# Antibody substitutions against a Dyella antitoxin protein

The target is the antitoxin Xre/MbcA/ParS-like toxin-binding domain-containing protein from Dyella.

Target sequence: MSNSLLLRILALAERIEPDREAIWEWFFRTPISPYGRTAYELGQDGEGDAVIAFLERAIEASNTSHLDVIPAQAGIL

Starting antibody Fv, numbered sequentially along each chain: VH: QITLKESGPTLVKPTQTLTLTCTVSGFSLELSEEHWIRQPPGKALEWLGVIYDPEFASYNAAFMSRLTITKDNSKNQVVLTMNNMDPVDTATYYCARLEVSYGGIDYWGQGTLVTVSS VL: DIQMTQSPSSLSASVGDRVTITCKASQDIYDYLAWYQQKPGKAPKLLIYDASSRFTGVPDRFSGSGYGTDFTFTISSLQPEDIATYFCQQNDDLPLTFGQGTKLEIK

A model of the two together, with the target as the first chain:
């Protein structure tokens, strides 16, 4: 996994979740549906674009809702 | 004050295993990534690997068959282990912190000389 | 692996001169490039990140520019304390890779 991919994922995730500890735990240990694999595993397997697309969709969903303060409450992370 | 300090200096014989310990202070290892980078005399810096989390690391493919990096958050230590050392591995070895918010290596250890010779 | 080709390999200039060092990546690295200063016997110090952003505490005379494959590092007015070797480093893909360095000396 490239370091720039890691940085891009963290920057996008911060737009949804302000708690860096939660982002770090999500990145390594939370499987992403429908893939059933973590962001780390996807990045290591060359599927980092799937993680980026997931986060971009989550940001778009957050922008179109009236809940733009806590992304975890939206069930995205 | 943020510091990183490599153990050593170290003299190692060919085929032996190198172990370097990086001890950090002034920040938490839990939410940072630590890199190992070496500099052979008179040559460019060479990236060895990174550790993100005690269970997750990435290695330079050129070294991954003989390289292990571990991280113990409770001891503030990052450890490099490199098997089957060769005289060409003689270099100054650095541990370093990369700050993910701007993607730069903002703090480096002072470096430790590793000499591999008979 | 992304190769970083840095030029010149050495440079001699006078105090007050504008100094320019270039770095070329073997593929698009966007703006994921850092510049470091290394004095003899010391670890590198970060000067520029994201191609053009100055790190905290770095004097204004140090600047960077570029995007894609071609990058430039500039010292606008060389000072005696700027004697060092300067390296670029790409941060786009692993392994992280460095330029060979430019040794800067005062005439």
């Amino acid at each position: 996994m490239s370091n720039s991919l890691l940085l891009r994922i963290l920057a996008l995730a911060e737009r949804i979740e302000p708690d860096r500890e939660a982002i770090w735990e999500w990145f390594f240990r939370t499987p992403i549906s429908p893939y059933g694999r973590t962001a780390y595993e996807l990045g290591q397997d060359g599927e980092g674009d799937a993680v980026i697309a997931f986060l971009e969709r989550a940001i778009e969903a957050s922008n179109t809702s009236h809940l733009d303060v806590i992304p975890a409450q939206a069930g995205i992370l | 004050q943020i510091t990183l300090k490599e153990s050593g200096p170290t003299l190692v014989k060919p085929t032996q295993t190198l172990t370097l310990t990086c001890t950090v202070s002034g920040f938490s290892l839990e939410l940072s990534e630590e890199h190992w980078i070496r500099q052979p005399p008179g040559k460019a810096l060479e990236w060895l690997g990174v550790i993100y989390d005690p269970e997750f690391a990435s290695y330079n493919a050129a070294f991954m068959s003989r390289l292990t990096i571990t991280k113990d958050n409770s001891k503030n230590q990052v450890v490099l282990t490199m098997n089957n050392m060769d005289p060409v591995d003689t270099a100054t070895y650095y541990c370093a912190r990369l700050e993910v918010s701007y993607g730069g290596i903002d703090y480096w250890g002072q470096g430790t000389l590793v000499t591999v010779s008979s | 692996d992304i190769q970083m080709t840095q030029s010149p390999s050495s440079l001699s200039a006078s105090v007050g001169d504008r100094v320019t060092i270039t770095c070329k990546a073997s593929q698009d690295i966007y703006d994921y490039l850092a510049w470091y200063q290394q004095k003899p016997g010391k670890a590198p110090k970060l000067l520029i990140y994201d191609a053009s952003s100055r790190f905290t505490g770095v004097p204004d005379r140090f600047s960077g520019s570029g995007y894609g494959t071609d990058f430039t590092f500039t010292i606008s007015s060389l000072q005696p304390e700027d004697i060092a070797t300067y390296f670029c480093q790409q941060n786009d893909d692993l392994p992280l890779t460095f330029g060979q360095g430019t040794k800067l000396e005062i005439k």

Every structure and binding effect here comes from computational prediction rather than measurement.

## Heavy Tyr52 to Phe, light Asp93 to Leu, light Leu96 to Thr

Q: What does redistributing polar groups across CDR-H2 and CDR-L3 do?

A: The candidate ranks worse than the start, our first reference. There, heavy Tyr52 packs against target Leu6 and Phe28, light Asp93 meets target Ser2, and light Leu96 grazes target Asn3. The candidate cannot be placed reliably, leaving the cause open.

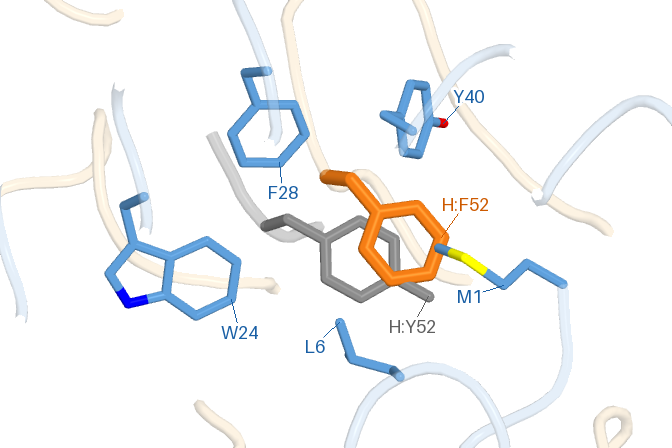
Heavy Tyr52 (gray) to Phe (orange), with target residues including Leu6 and Phe28 in blue. The close-ups each come from a single predicted structure, whose polar contacts are dashed; a bond that most other predictions lack is treated as absent in the text.

## Heavy Tyr52 to Leu, heavy Gly103 to Ser, light Asp93 to Lys

Q: What about removing a ring, enlarging a glycine and reversing a charge?

A: Computed binding goes down, and the pose is uncertain. Leucine may cover target Leu6 and Phe28 less well than tyrosine, but no substitution is tested alone.

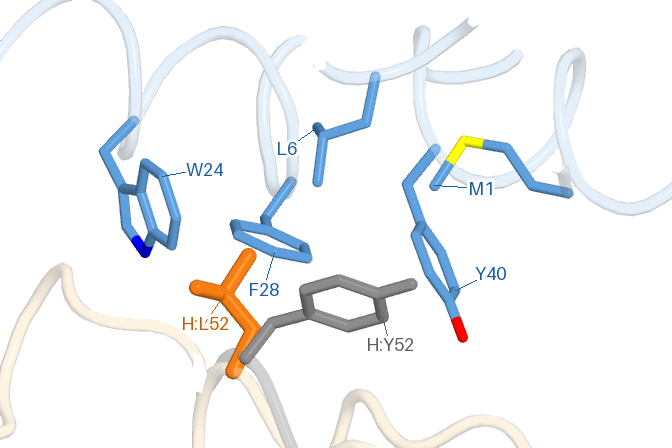
Heavy Tyr52 to Leu, overlaid on the reference pose near target Leu6 and Phe28.

## Heavy Glu99 to Val

Q: Does this CDR-H3 charge matter?

A: Valine ranks worse. Heavy Glu99 forms a salt bridge with target Arg20, which an uncharged side chain cannot do. That loss plausibly explains why no dependable pose emerges.

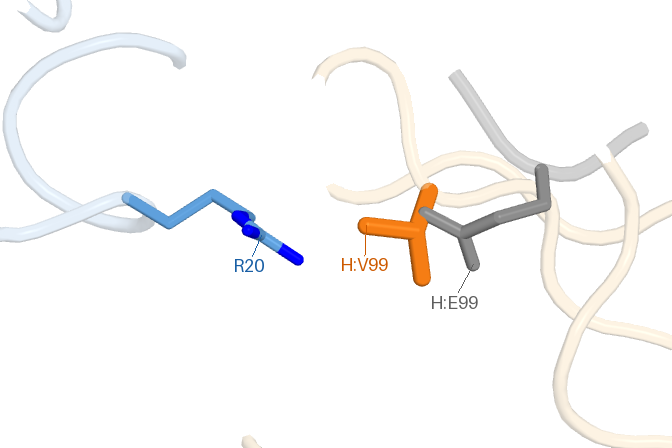
Heavy Glu99 to Val beside target Arg20.

## Heavy Phe56 to Met, heavy Leu98 to His, light Asp93 to Gln

Q: How do substitutions across three loops fare?

A: They rank worse, with no trustworthy placement. Heavy Phe56, in CDR-H2, rests against target Phe28 and Tyr40, while heavy Leu98, in CDR-H3, brushes target Asn3. Flexible methionine may match those rings poorly, though either companion substitution could be responsible.

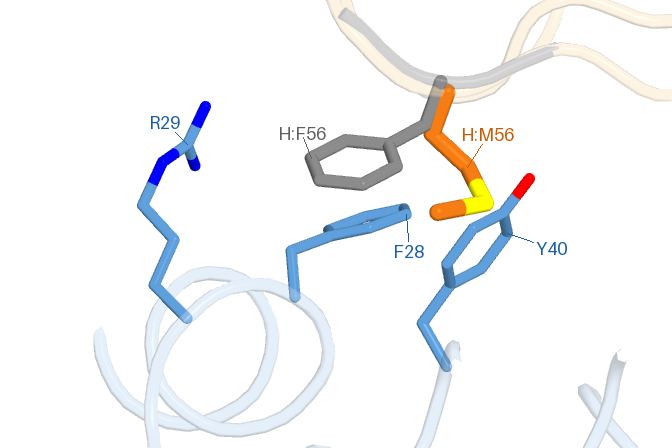
Heavy Phe56 to Met, overlaid on the reference pose near target Phe28 and Tyr40.

## Heavy Glu34 to Ile, Phe56 to Tyr and Gly103 to Ser

Q: What if the heavy chain drops a charge and adds hydroxyls?

A: Computed binding falls. In the reference, heavy Glu34 in CDR-H1 has no stable target contact, and heavy Gly103 in CDR-H3 only skims target Leu7. With the new pose unresolved, contacts cannot explain the result.

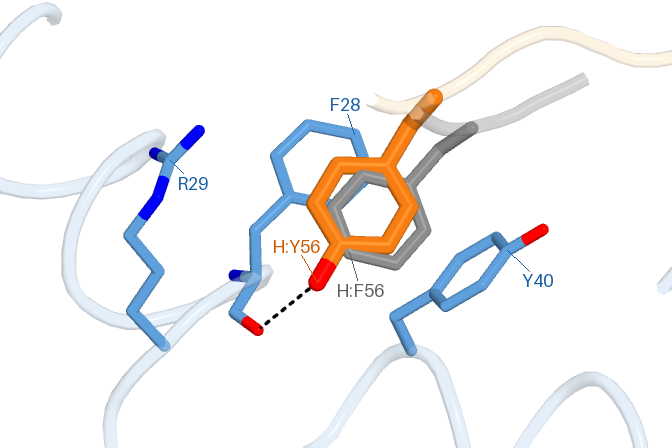
Heavy Phe56 to Tyr with target Phe28, Arg29 and Tyr40.

## Heavy Phe56 to Trp

Q: How does a larger ring do here?

A: It ranks worse and yields no reliable pose. Tryptophan may be too bulky for the spot phenylalanine occupies against target Phe28 and Tyr40.

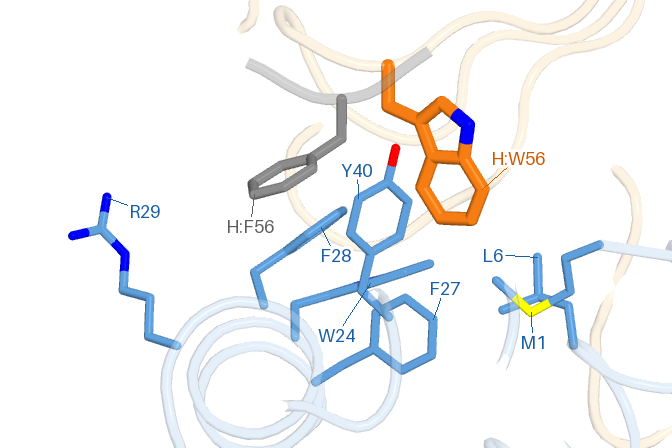
Heavy Phe56 to Trp among target residues including Phe28 and Tyr40.

## Heavy Gly103 to Lys, light Tyr32 to Leu, light Leu96 to Ile

Q: What follows from reshaping residues facing the target's first helix?

A: Computed binding goes down, with placement unclear. Light Tyr32, in CDR-L1, normally lies against target Ser4. Removing its ring could cost packing, and lysine could crowd hydrophobic target Leu7.

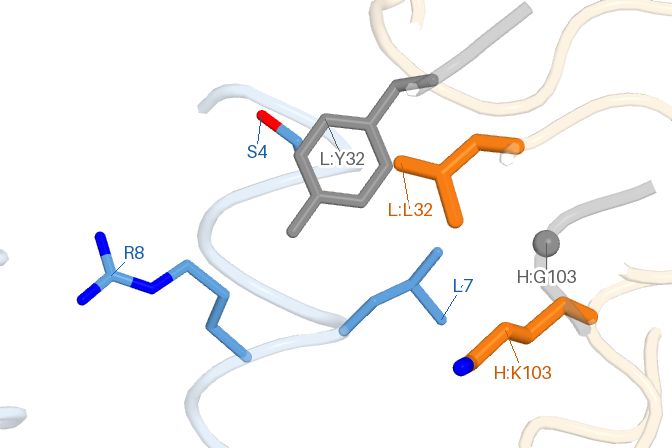
Light Tyr32 to Leu and heavy Gly103 to Lys, with target Ser4, Leu7 and Arg8.

## Heavy Phe56 to Asn and Gly103 to Leu

Q: Can hydrophobic bulk move from CDR-H2 to CDR-H3?

A: The pair ranks worse, without a settled pose. Small, polar asparagine probably offers target Phe28 and Tyr40 less surface, although leucine near target Leu7 may also contribute.

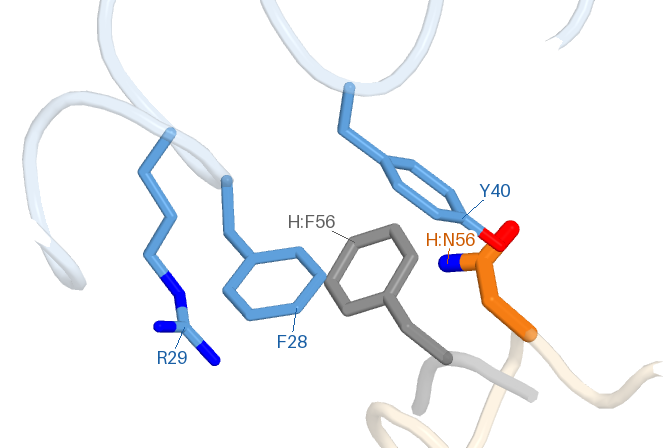
Heavy Phe56 to Asn with target Phe28, Arg29 and Tyr40.

## Heavy Phe56 to Leu, light Asp93 to Tyr

Q: What if one chain gives up a ring and the other takes one on?

A: Computed binding drops, and the new contacts are uncertain. Leucine lacks a flat face for target Phe28 and Tyr40, while tyrosine adds bulk near target Ser2. Either might matter.

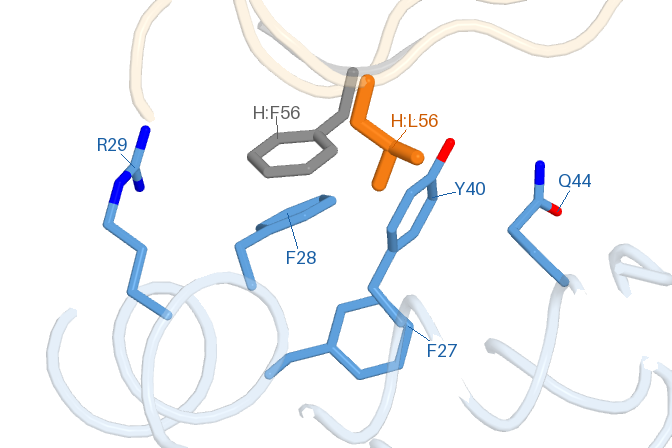
Heavy Phe56 to Leu, overlaid on the reference pose near target Phe28 and Tyr40.

## Heavy Ala57 to Tyr, Ser58 to Leu and Val100 to Tyr

Q: How do three larger side chains fare?

A: They rank worse, with no convincing placement. In the reference, heavy Val100 in CDR-H3 nestles against target Leu7, Leu10 and Trp24, while the two CDR-H2 residues graze target Tyr40. Crowding at either patch is plausible.

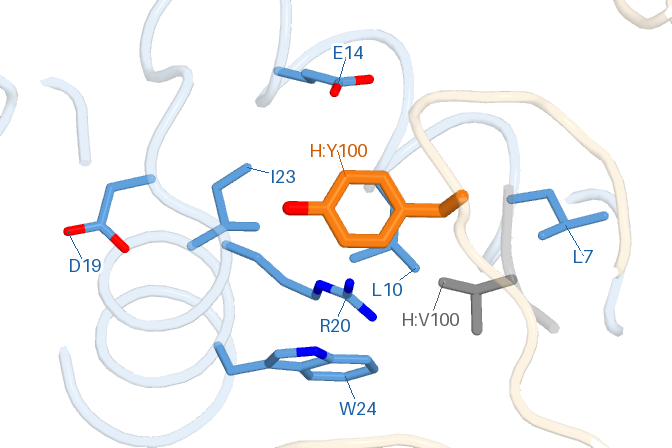
Heavy Val100 to Tyr near target Leu7, Leu10 and Trp24.

## Light Asp92 to Leu

Q: Can a hydrophobic residue replace this CDR-L3 acid?

A: Computed binding goes down, and the pose becomes doubtful. Light Asp92 hydrogen-bonds to target Ser4 through both backbone and side chain. Leucine retains only the backbone groups, suggesting that the polar side chain matters.

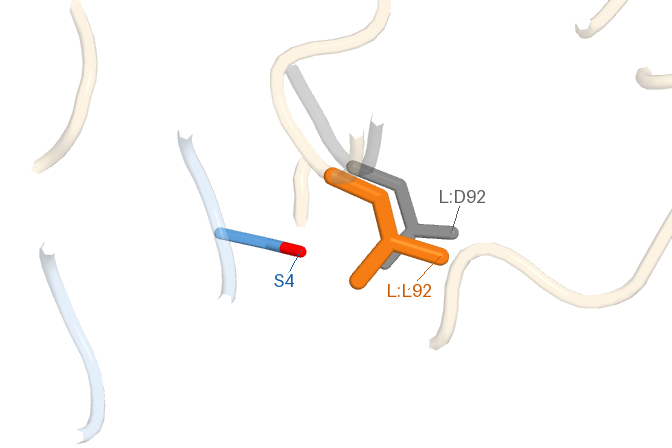
Light Asp92 to Leu, overlaid on the reference pose beside target Ser4.

## Heavy Glu30 to Gly and Leu31 to Pro

Q: What does a glycine-proline pair do in CDR-H1?

A: It ranks better and becomes the reference. Heavy Leu31 lay against target Glu21 and Trp24; proline meets target Arg20 and Trp24, while glycine gives up a faint touch on that tryptophan.

Target Trp24 also trades heavy Val100 for heavy Glu33, and light Leu94 and Leu96 settle against target Asn3. Flexible glycine beside rigid proline may reshape the loop, but neither can be credited alone.

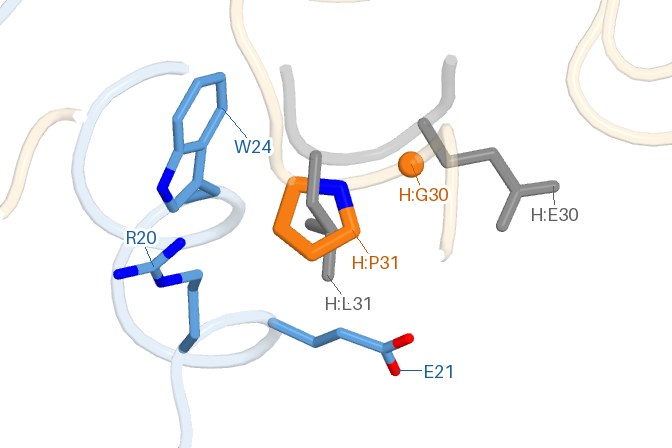
Heavy Leu31 to Pro and Glu30 to Gly, with target Arg20, Glu21 and Trp24.

## Heavy Phe56 to Tyr, light Asn91 to Gly, light Leu94 to Asn

Q: How does an added hydroxyl combine with two CDR-L3 substitutions?

A: Computed binding goes up, and all three carry forward. Heavy Tyr56 keeps the packing against target Phe28 and Tyr40. Light Gly91 hydrogen-bonds to target Asn3 through its backbone, replacing asparagine's bond, while light Asn94 only brushes target Met1 and Asn3. These contacts do not clearly explain the gain.

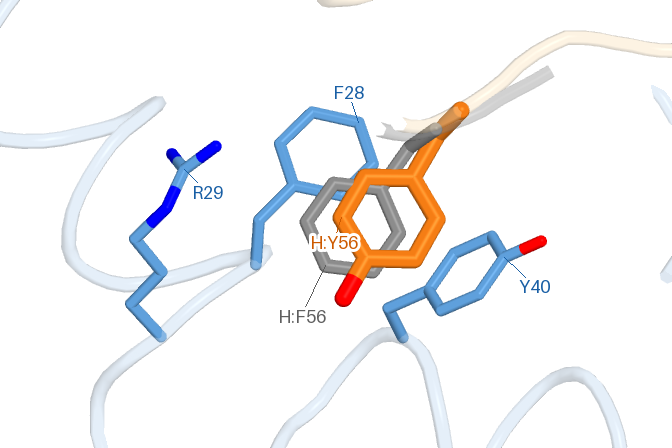
Heavy Phe56 to Tyr beside target Phe28, Arg29 and Tyr40.

## Heavy Pro31 to Ile and Tyr56 to Phe

Q: What if isoleucine replaces the proline and phenylalanine returns?

A: The candidate ranks far worse. In the current reference, heavy Pro31 touches target Arg20, Glu21 and Trp24; isoleucine keeps only Glu21. Heavy Phe56 preserves tyrosine's contacts, so losing proline is the likelier cause, though it is not isolated.

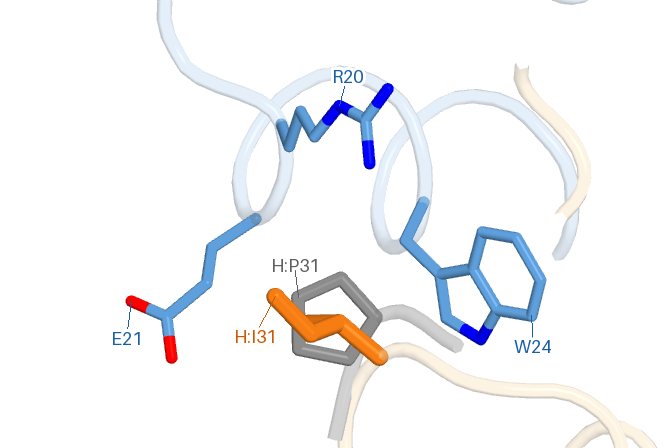
Heavy Pro31 to Ile with target Arg20, Glu21 and Trp24.

## Heavy Ser32 to Met, heavy Val100 to Ala, light Gly91 to Tyr

Q: What happens when one side chain shrinks and two grow?

A: Computed binding goes down sharply. Alanine loses heavy Val100's packing against target Leu7 and Leu10, and heavy Met32 in CDR-H1 merely grazes target Arg20 and Trp24. Light Tyr91 keeps the backbone bond to target Asn3 and reaches Leu7, apparently without compensating.

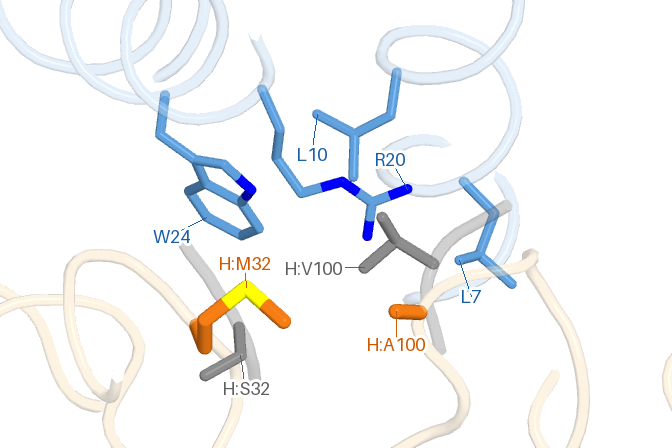
Heavy Val100 to Ala and Ser32 to Met, with target Leu7, Leu10, Arg20 and Trp24.

## Heavy Glu33 to Thr, light Asp93 to Phe

Q: What does removing acids from CDR-H1 and CDR-L3 do?

A: This ranks worse. Heavy Thr33 still meets target Trp24, and light Phe93 still meets target Ser2. Light Asn94 gains a hydrogen bond to target Asn3, but heavy Ser101 loses its bond to target Arg20, and the backbone bonds between light Asp92 and target Ser4 disappear. The cost may therefore be indirect.

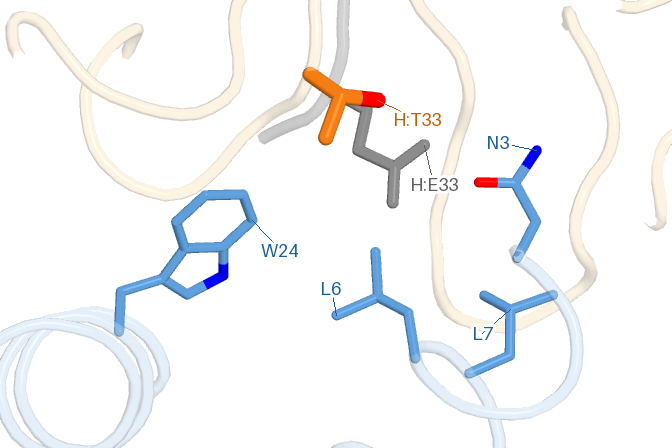
Heavy Glu33 to Thr with target Asn3, Leu6, Leu7 and Trp24.

## Heavy Glu33 to Met

Q: How does a long, nonpolar side chain do here?

A: It ranks far better and becomes the reference. Where glutamate lay against target Trp24, methionine reaches target Leu6 and Leu7, which probably suit it better than a charge. Heavy Leu98 now packs against target Leu7, heavy Val100 shifts from target Leu7 to Ala11, and heavy Ser28 hydrogen-bonds to target Glu21.

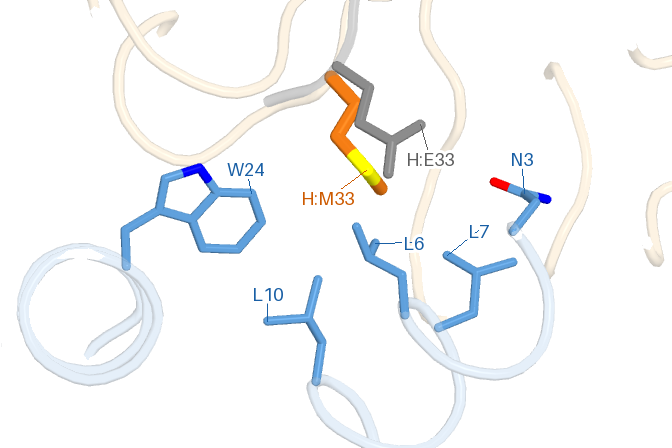
Heavy Glu33 to Met near target Leu6, Leu7 and Trp24.

## The best-ranked design

The heavy Met33 candidate ranks far better than the start. It also carries heavy Gly30, Pro31 and Tyr56, plus light Gly91 and Asn94, and its interface is predicted with confidence.

Final sequence: VH: QITLKESGPTLVKPTQTLTLTCTVSGFSLGPSMEHWIRQPPGKALEWLGVIYDPEYASYNAAFMSRLTITKDNSKNQVVLTMNNMDPVDTATYYCARLEVSYGGIDYWGQGTLVTVSS VL: DIQMTQSPSSLSASVGDRVTITCKASQDIYDYLAWYQQKPGKAPKLLIYDASSRFTGVPDRFSGSGYGTDFTFTISSLQPEDIATYFCQQGDDNPLTFGQGTKLEIK

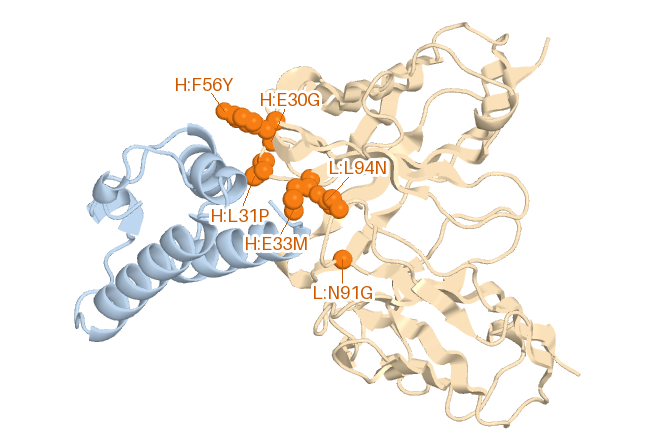
The final complex, with the target pale blue, the binder pale orange and side chains that differ from the start as orange spheres.

## What this target wants from a binder

The predictions favor nonpolar cover for the target's helical Leu6, Leu7, Leu10 and Ala11, supplied by heavy Met33, Leu98 and Val100. Only methionine's gain is isolated by a single substitution. They also favor heavy Pro31 against target Arg20, Glu21 and Trp24, and aromatic rings at heavy 52 and 56 around target Phe28.

Polar partners complete the modelled interface. Heavy Glu99 and Asp53 form salt bridges with target Arg20 and Arg29 respectively, while light Gly91 and Asp92 hydrogen-bond to target Asn3 and Ser4.

Single substitutions argue against hydrophobic replacements for heavy Glu99 or light Asp92, and against tryptophan at heavy 56. Combined substitutions suggest, less firmly, avoiding replacement of heavy Pro31, resizing of heavy Val100 or enlargement of heavy Gly103.